# Mutations in a nanobody modelled against a Listeria DUF7674 family protein

Target, a DUF7674 family protein from Listeria: MTSEELNQRLLKNFPHLEESYQIEINWQDGDATGSQIVYSDIFTPFVTKSILSMNDQAVKTIFSFVEEILQLNDVYCTEVITVSVLENIQDLLQEESWAKDYMGNRTRELMMMLD

Starting binder, a 121-residue nanobody (VHH): QVQLQESGGGLVQAGGSLRLSCTYSGQTSDIDALGWFRQAPGKERETVATIGYGGGFTQYADAVKGRFTISRDNAKDTVYLEMNSLKPEDTAVYYCASRRVSGRRLIVDNWGQGTQVTVSS

Computed backbone of the complex, before any changes:
């Protein structure tokens, strides 16, 4: 899967991120901006806010999306989720353990490997 | 700014019940979470209960688990604290507060004026 395809999947599932995305890619390579940058700068802050505000509905949707991406069995997609998302929130999930209850099986397996 | 007004405090006998209400208004889109806090004489203010964005997720201090219930009615812009099996140790001024995410923390943004709860033995 290309970075453009993976970035568009994010915006399709979370349309409210479109404005932040457009600002980000303007500083980067436009539509060719790599997904590790987009996910770390756009998606992960949204994940962090959703967990901190105890927005359980958003957290459910977030981890449903993450699980769907991991189920693609794509090396690039898995690396983006691991490096740009899960590694960046690992310490937050230790403090806010309720959020782990919304993870799918593939996500839980990947989190265990990061320990 | 978010404005908060508490009501429902009073004097109650041990084992009794009270329901506190807190109506919030103003820039309510800035609210990421809502909470009840309390301060007993000679003690620091402590968290009692927190309700997350959307009203579906709740957290409680250990001392009140199973006795207190926080809830939120978004149609009425009101958060409640249902207090059951009250103990003299629950005697305090109870505060409603709005909370906002700032960086990687959930901070108190504004406080209500407080309502007194007194539990007699």
């Amino acid at each position: 899967m290309t970075s453009e395809e993976l970035n568009q999947r994010l915006l399709k599932n979370f349309p409210h991120l479109e404005e932040s995305y457009q600002i980000e890619i303007n500083w980067q390579d436009g539509d060719a901006t790599g997904s590790q940058i987009v996910y770390s700068d756009i998606f992960t802050p949204f994940v962090t806010k959703s967990i901190l505000s105890m927005n359980d509905q958003a957290v459910k949707t977030i981890f449903s999306f993450v699980e769907e991406i991991l189920q693609l069995n794509d090396v690039y997609c898995t690396e983006v989720i691991t490096v740009s998302v899960l590694e960046n929130i690992q310490d937050l999930l230790q403090e806010e353990s309720w959020a782990k209850d919304y993870m799918g099986n593939r996500t839980r397996e990947l989190m265990m490997m990061l320990d | 700014q978010v404005q908060l007004q508490e009501s429902g405090g009073g004097l109650v006998q041990a084992g009794g019940s009270l329901r506190l209400s807190c109506t919030y208004s103003g820039q309510t889109s800035d609210i990421d979470a809502l909470g009840w806090f309390r301060q007993a004489p000679g003690k620091e203010r402590e968290t009692v209960a927190t309700i997350g964005y959307g009203g579906g997720f709740t957290q409680y201090a250990d001392a009140v688990k199973g006795r207190f219930t926080i809830s939120r009615d978004n149609a009425k812009d009101t958060v409640y604290l249902e207090m059951n099996s009250l103990k003299p140790e629950d005697t305090a001024v109870y505060y409603c507060a709005s909370r906002r995410v700032s960086g990687r923390r959930l901070i108190v943004d504004n406080w209500g004026q407080g309502t007194q709860v007194t539990v007699s033995s």

The target site comprised helical residues T48, K49, L52, S53, D56, Q57, N88, D91, L92 and W98, and loop residues M54, N55 and E96. Numbering is sequential along each chain and follows no antibody scheme. All structures and mutational effects were computed, and none was measured experimentally.

In the starting binder, T50, F57 and Q59 of CDR2 surrounded target M54, while Y53 lay against target N55 and shared a backbone hydrogen bond with target S53. V101 of CDR3 rested on target K49, L52 and S53. Salt bridges joined binder D32 to target K49 and binder R104 to target D91.

## G52->W/F57->I/L106->P

Binder G52 in CDR2 grazed target S53 and M54, F57 lay against target M54, D56 and W98, and L106 in CDR3 grazed target L52 and M54. The triple mutant gave a large loss in predicted affinity relative to the starting design. It could not be placed reliably on the target. Crowding by tryptophan at position 52 was plausible, but no mutation was isolated.

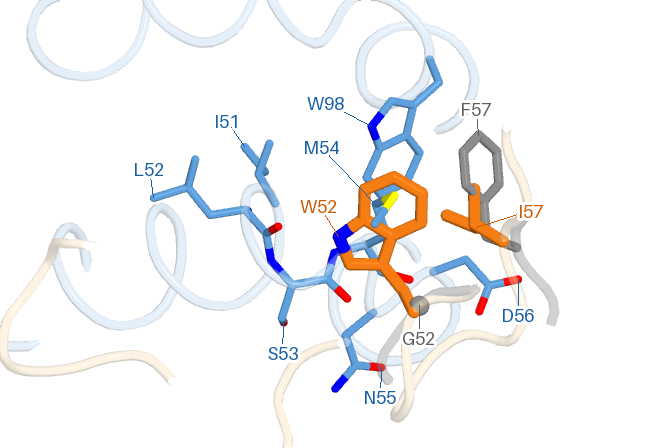
G52->W/F57->I overlaid on the earlier pose, with old side chains gray, new ones orange, and target residues, including S53, M54 and W98, blue. In every panel, a dashed line is a polar contact in that particular model; some don't hold up in repeat predictions, and the text doesn't count them.

## D30->S

Binder D30 in CDR1 had no persistent contact with the target. In predicted binding, D30->S made the binder superior to the starting design, and it became the running best. Serine also stayed clear of the target. Elsewhere, the backbone of binder G56 gained a hydrogen bond to target D56, and binder Y53 lost its contacts with target S53 and N55. These indirect changes did not clearly explain the gain.

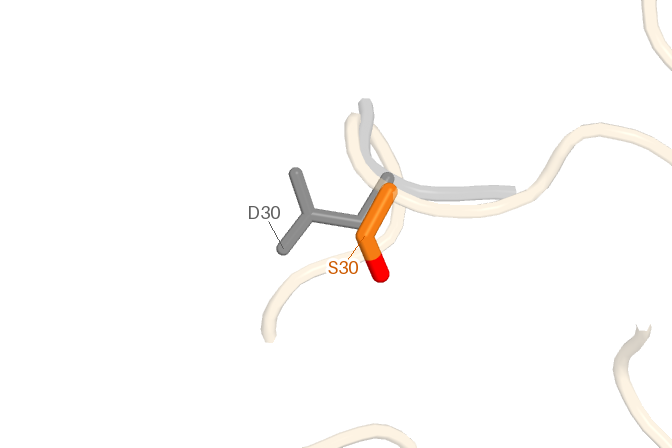
D30->S, with no target residue near enough to show.

## F57->H

The ring of binder F57 sat against target M54, D56 and W98. F57->H improved modelled binding and was carried forward. Histidine kept all three partners. Binder Y53 regained its contacts and R104 hydrogen-bonded to the backbone of target N88, while binder G56 lost its bond. A smaller, polar ring may have suited the acidic target D56 better while still covering the methionine and tryptophan.

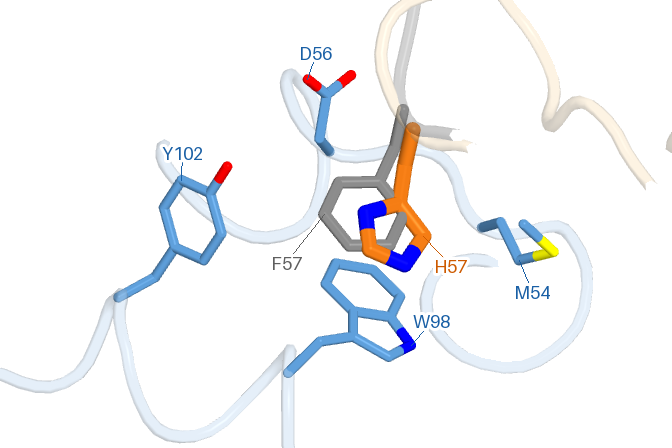
F57->H with target M54, D56, W98 and Y102.

## H57->N

Binder H57 spanned target M54, D56 and W98. For H57->N, computed binding was far lower. Asparagine retained only target M54, and binder Y53 again lost its contacts as the G56 bond returned. Polarity alone thus seemed insufficient, and a ring was probably needed to reach across the patch.

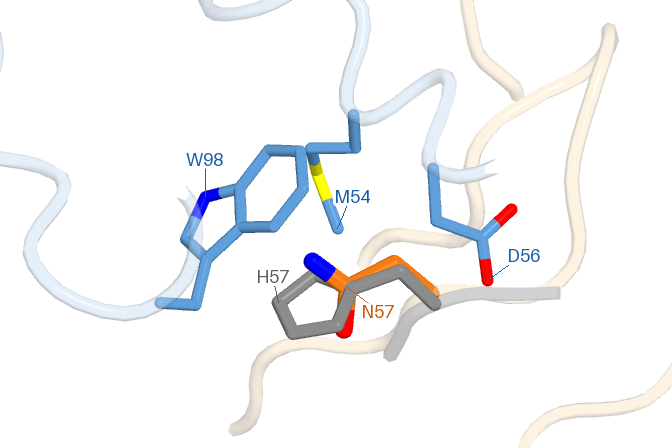
H57->N with target M54, D56 and W98.

## G54->T/R99->M/S102->I

Binder G54 in CDR2 and R99 and S102 in CDR3 all lacked lasting target contacts. The combination was predicted to enhance affinity and became the running best. Only T54 reached the target, at N55. Binder G56 regained its bond to target D56, and binder Y53 lost its contacts with target S53 and N55. The threonine packing may have helped, but its contribution could not be separated from those of the other mutations.

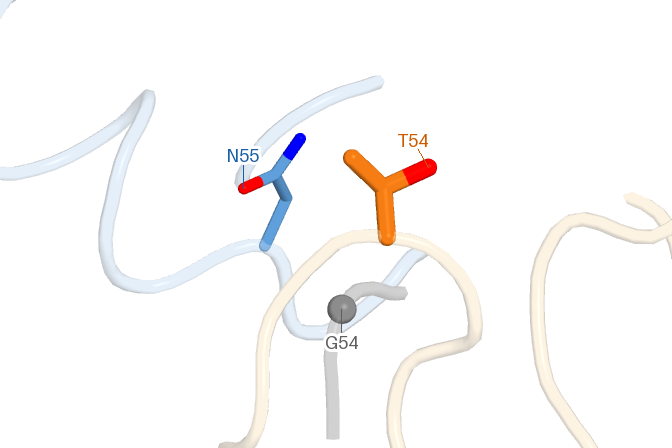
G54->T beside target N55.

## G52->F

Binder G52 lay just within reach of target S53 and M54. In this binder, G52->F sharply reduced predicted binding, and no reliable complex emerged. Glycine probably let CDR2 approach the target closely, leaving no room for an aromatic ring.

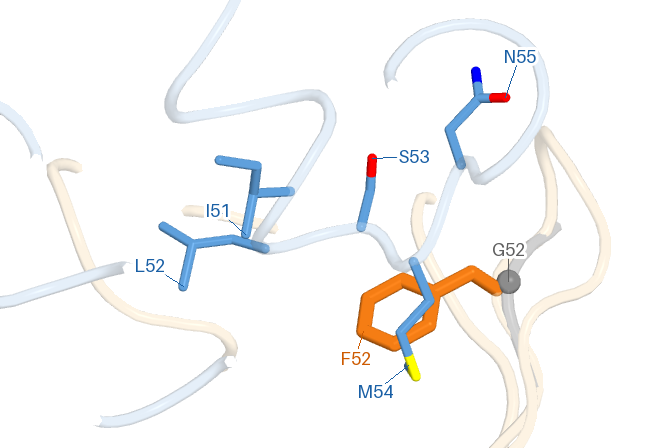
G52->F overlaid on the earlier pose, with target I51 through N55.

## G103->F

Binder G103 in CDR3 brushed target T48 and L52. The mutant gave roughly the same predicted affinity as the running best and was not retained. Phenylalanine found no stable partner, so its hydrophobic surface apparently went unused.

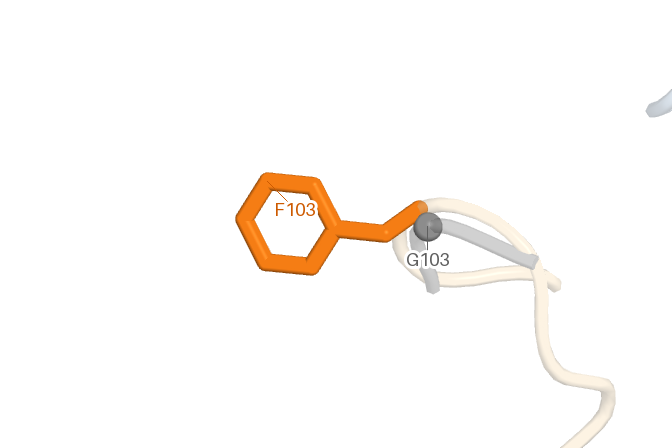
G103->F, with no target residue in drawing range.

## G52->Y/V101->I/G103->K

Binder G52 lightly touched target S53 and M54, V101 rested on target K49, L52 and S53, and G103 brushed target T48 and L52. Together, the mutations made the binder far inferior to the running best in modelled binding.

Y52 pressed against target S53 and M54, I101 kept the valine's partners, and K103 made no lasting contact. Binder H57 gained a hydrogen bond to target D56, and binder R104 settled against target T48 and L52. However, binder T50, G56 and H57 lost their respective interactions with target M54, D56 and W98. Displacement of CDR2 by tyrosine would fit the other aromatic mutations at position 52, although this mutant did not isolate it.

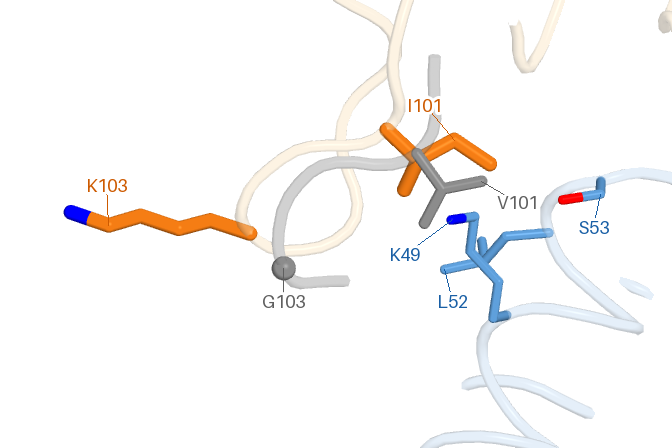
V101->I/G103->K with target K49, L52 and S53.

## R105->I

Binder R105 in CDR3 made marginal contact with target L52. R105->I left predicted binding largely alone and was not kept. Isoleucine remained equally peripheral, suggesting that the interface depended little on the charge here.

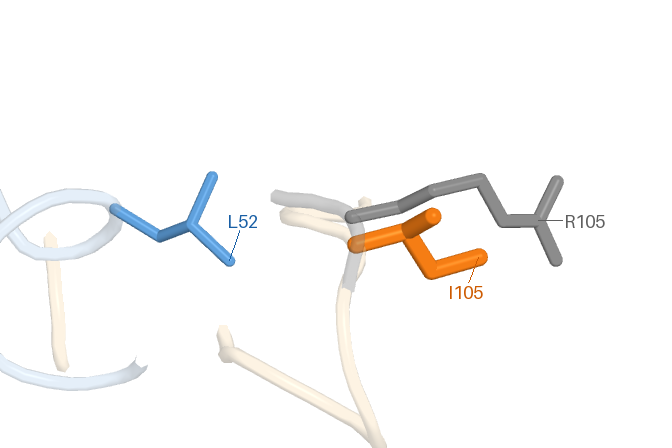
R105->I beside target L52.

## I51->M

Binder I51 in CDR2 skimmed target M54. For I51->M, computed binding was essentially steady, and isoleucine stayed. The longer, flexible methionine made the same faint contact, consistent with a hydrophobic exchange that added little to the interface.

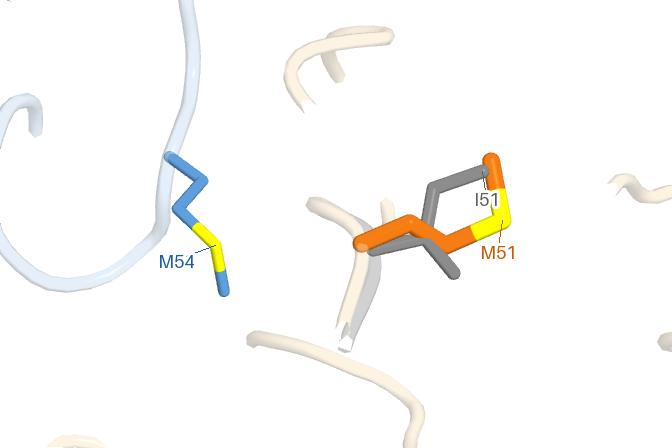
Binder I51->M beside target M54.

## L106->Y

Binder L106 lay at the fringe of target L52 and M54. L106->Y was predicted to be an affinity-reducing change. Tyrosine touched the same residues just as lightly, so the contacts did not explain the loss.

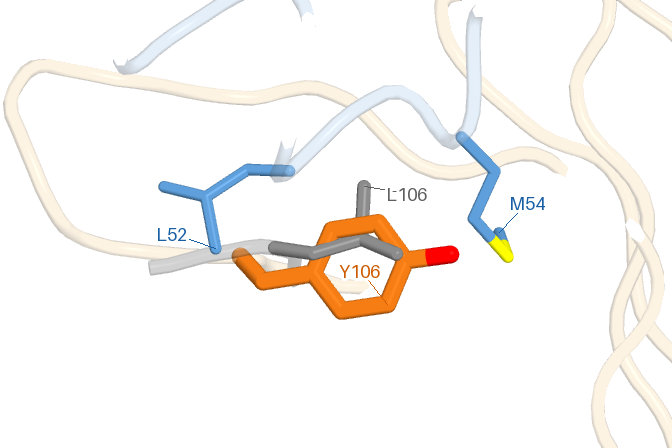
L106->Y with target L52 and M54.

## G56->N

Binder G56 in CDR2 hydrogen-bonded to target D56 through its backbone. G56->N reduced modelled binding. Asparagine lay against target D56 and hydrogen-bonded to it, binder T54 also bonded to that residue, and binder Y53 recovered its contacts, but binder T50 parted from target M54. The added polar contacts, which compete with water, may not have repaid the lost packing or the backbone freedom of glycine.

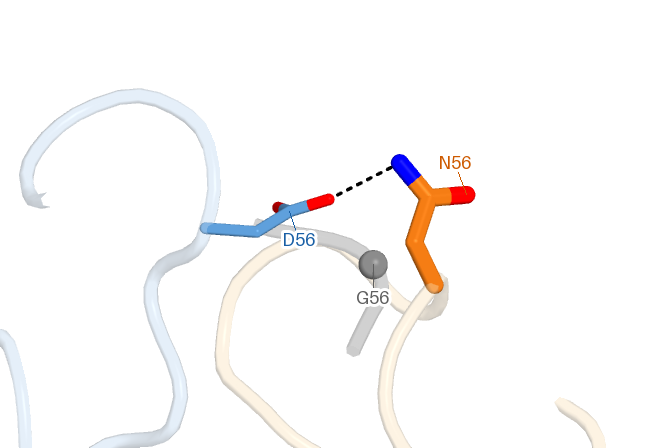
G56->N beside target D56.

## G55->I

Binder G55 in CDR2 grazed target M54, N55 and D56. The mutant showed a large loss in predicted affinity. Isoleucine lay against target N55 and Q57, and binder H57 gained a hydrogen bond to target D56 while binder G56 lost its own. A β-branched residue restricts the backbone and may have distorted this turn.

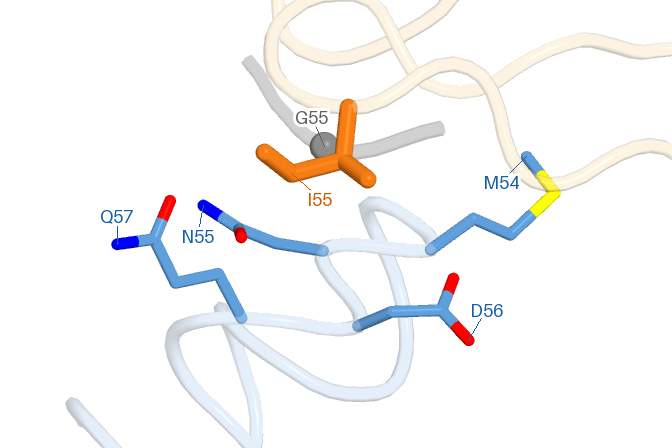
G55->I with target M54, N55, D56 and Q57.

## T50->M

Binder T50 sat against target M54. In predicted binding, T50->M left the binder about on par with the running best, and it was not adopted. Methionine preserved the contact, suggesting that packing here required neither the hydroxyl nor the small size of threonine.

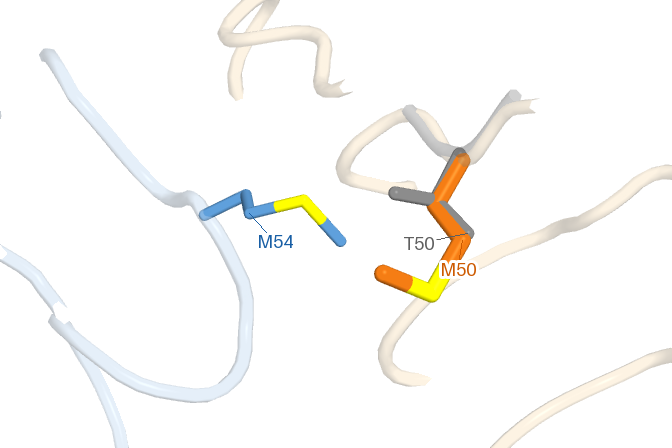
T50->M beside target M54.

## D32->G

Binder D32 in CDR1 formed a salt bridge with target K49 and rested against target S53. D32->G greatly worsened computed binding. Glycine held neither contact, the binder shifted on the target, and the salt bridge from binder R104 to target D91 also disappeared. The aspartate therefore seemed to help orient the whole binder.

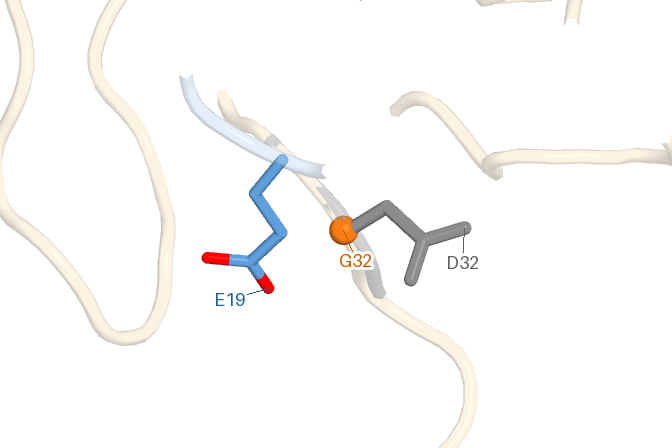
D32->G, with the earlier binder overlaid on the mutant's pose and target E19 shown.

## G55->H

Binder G55 made only glancing contact with target M54, N55 and D56. For G55->H, predicted binding was lower. Histidine met target N55 and Q57 and hydrogen-bonded to the latter, but the backbone bond from binder G56 to target D56 was lost. The new contacts apparently failed to offset a disturbed turn.

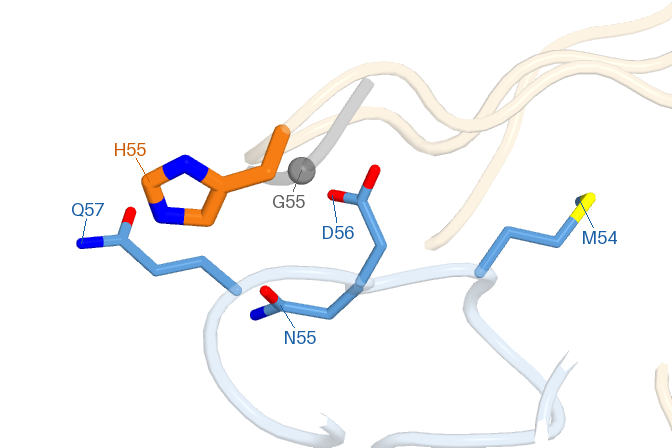
G55->H with target M54, N55, D56 and Q57.

## T54->D

Binder T54 rested on target N55. T54->D was modelled as roughly affinity-neutral and was not retained. Aspartate only brushed target N55, suggesting that close packing there contributed little and that a negative charge was tolerated.

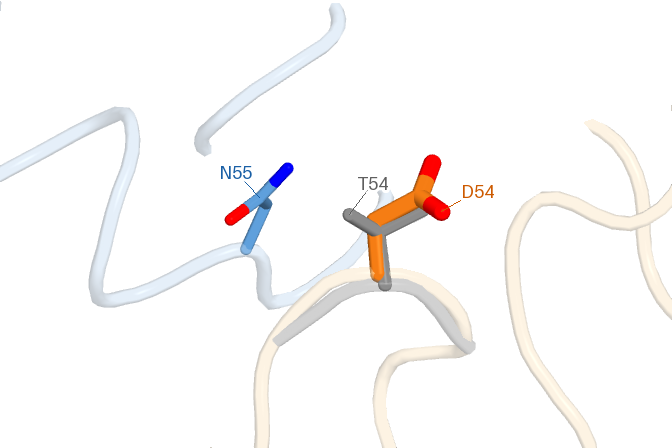
T54->D beside target N55.

## T54->L

Binder T54, in contact with target N55, was next replaced by leucine. This did not appreciably alter predicted binding, and threonine stayed. Leucine skimmed target N55 and Q57. The similar results for polar, acidic and hydrophobic residues pointed to a permissive edge position.

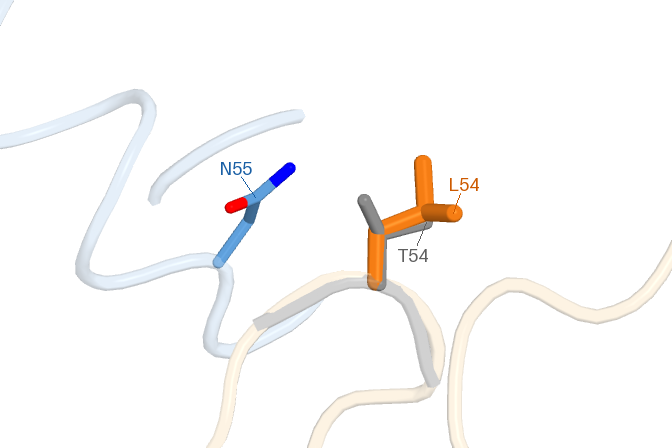
T54->L beside target N55.

## G55->N

Binder G55 bordered target M54, N55 and D56 with little contact. The asparagine mutant lost predicted affinity. Its side chain lay against target N55 and Q57, and binder G56 again lost its bond to target D56. Asparagine can often replace glycine in turns, so this one probably had little tolerance for a side chain.

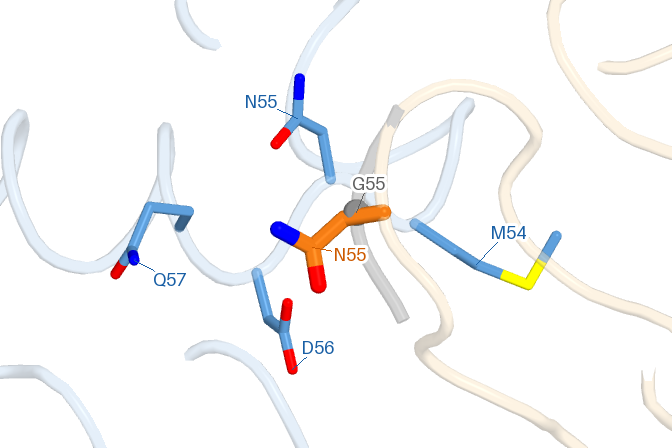
Binder G55->N with target M54, N55, D56 and Q57.

## D30->S/G54->T/F57->H/R99->M/S102->I

Best design overall: QVQLQESGGGLVQAGGSLRLSCTYSGQTSSIDALGWFRQAPGKERETVATIGYTGGHTQYADAVKGRFTISRDNAKDTVYLEMNSLKPEDTAVYYCASMRVIGRRLIVDNWGQGTQVTVSS

This design was predicted to bind far better than the starting nanobody, and its interface was modelled with confidence.

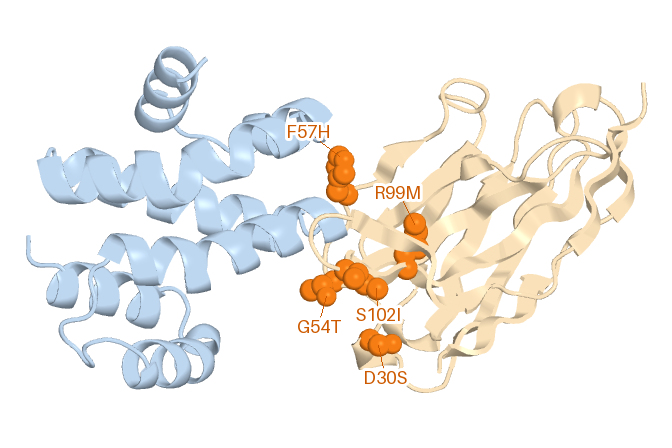
The final complex, with the target pale blue, the binder pale orange and side chains differing from the start as orange spheres.

The predictions favored a binder that enclosed target M54 with T50, H57 and Q59, the last also hydrogen-bonding to target E96. Binder position 57 called for a ring that reached target D56 and W98, with histidine preferred to phenylalanine, whereas position 50 accepted threonine or methionine. Hydrophobic binder V101 covered target K49, L52 and S53, while acidic D32 and basic R104 paired with target K49 and D91. Of these three binder residues, only D32 was tested alone. Binder S30, M99 and I102 were retained without an evident contact role.

The models also favored glycine at binder positions 52, 55 and 56, and tolerated the single mutations tried at 51, 54, 103 and 105. They argued against aromatic residues at 52 or 106, asparagine at 57 and removal of the D32 side chain. Above all, new contacts gained by replacing those three CDR2 glycines never translated into better predicted binding.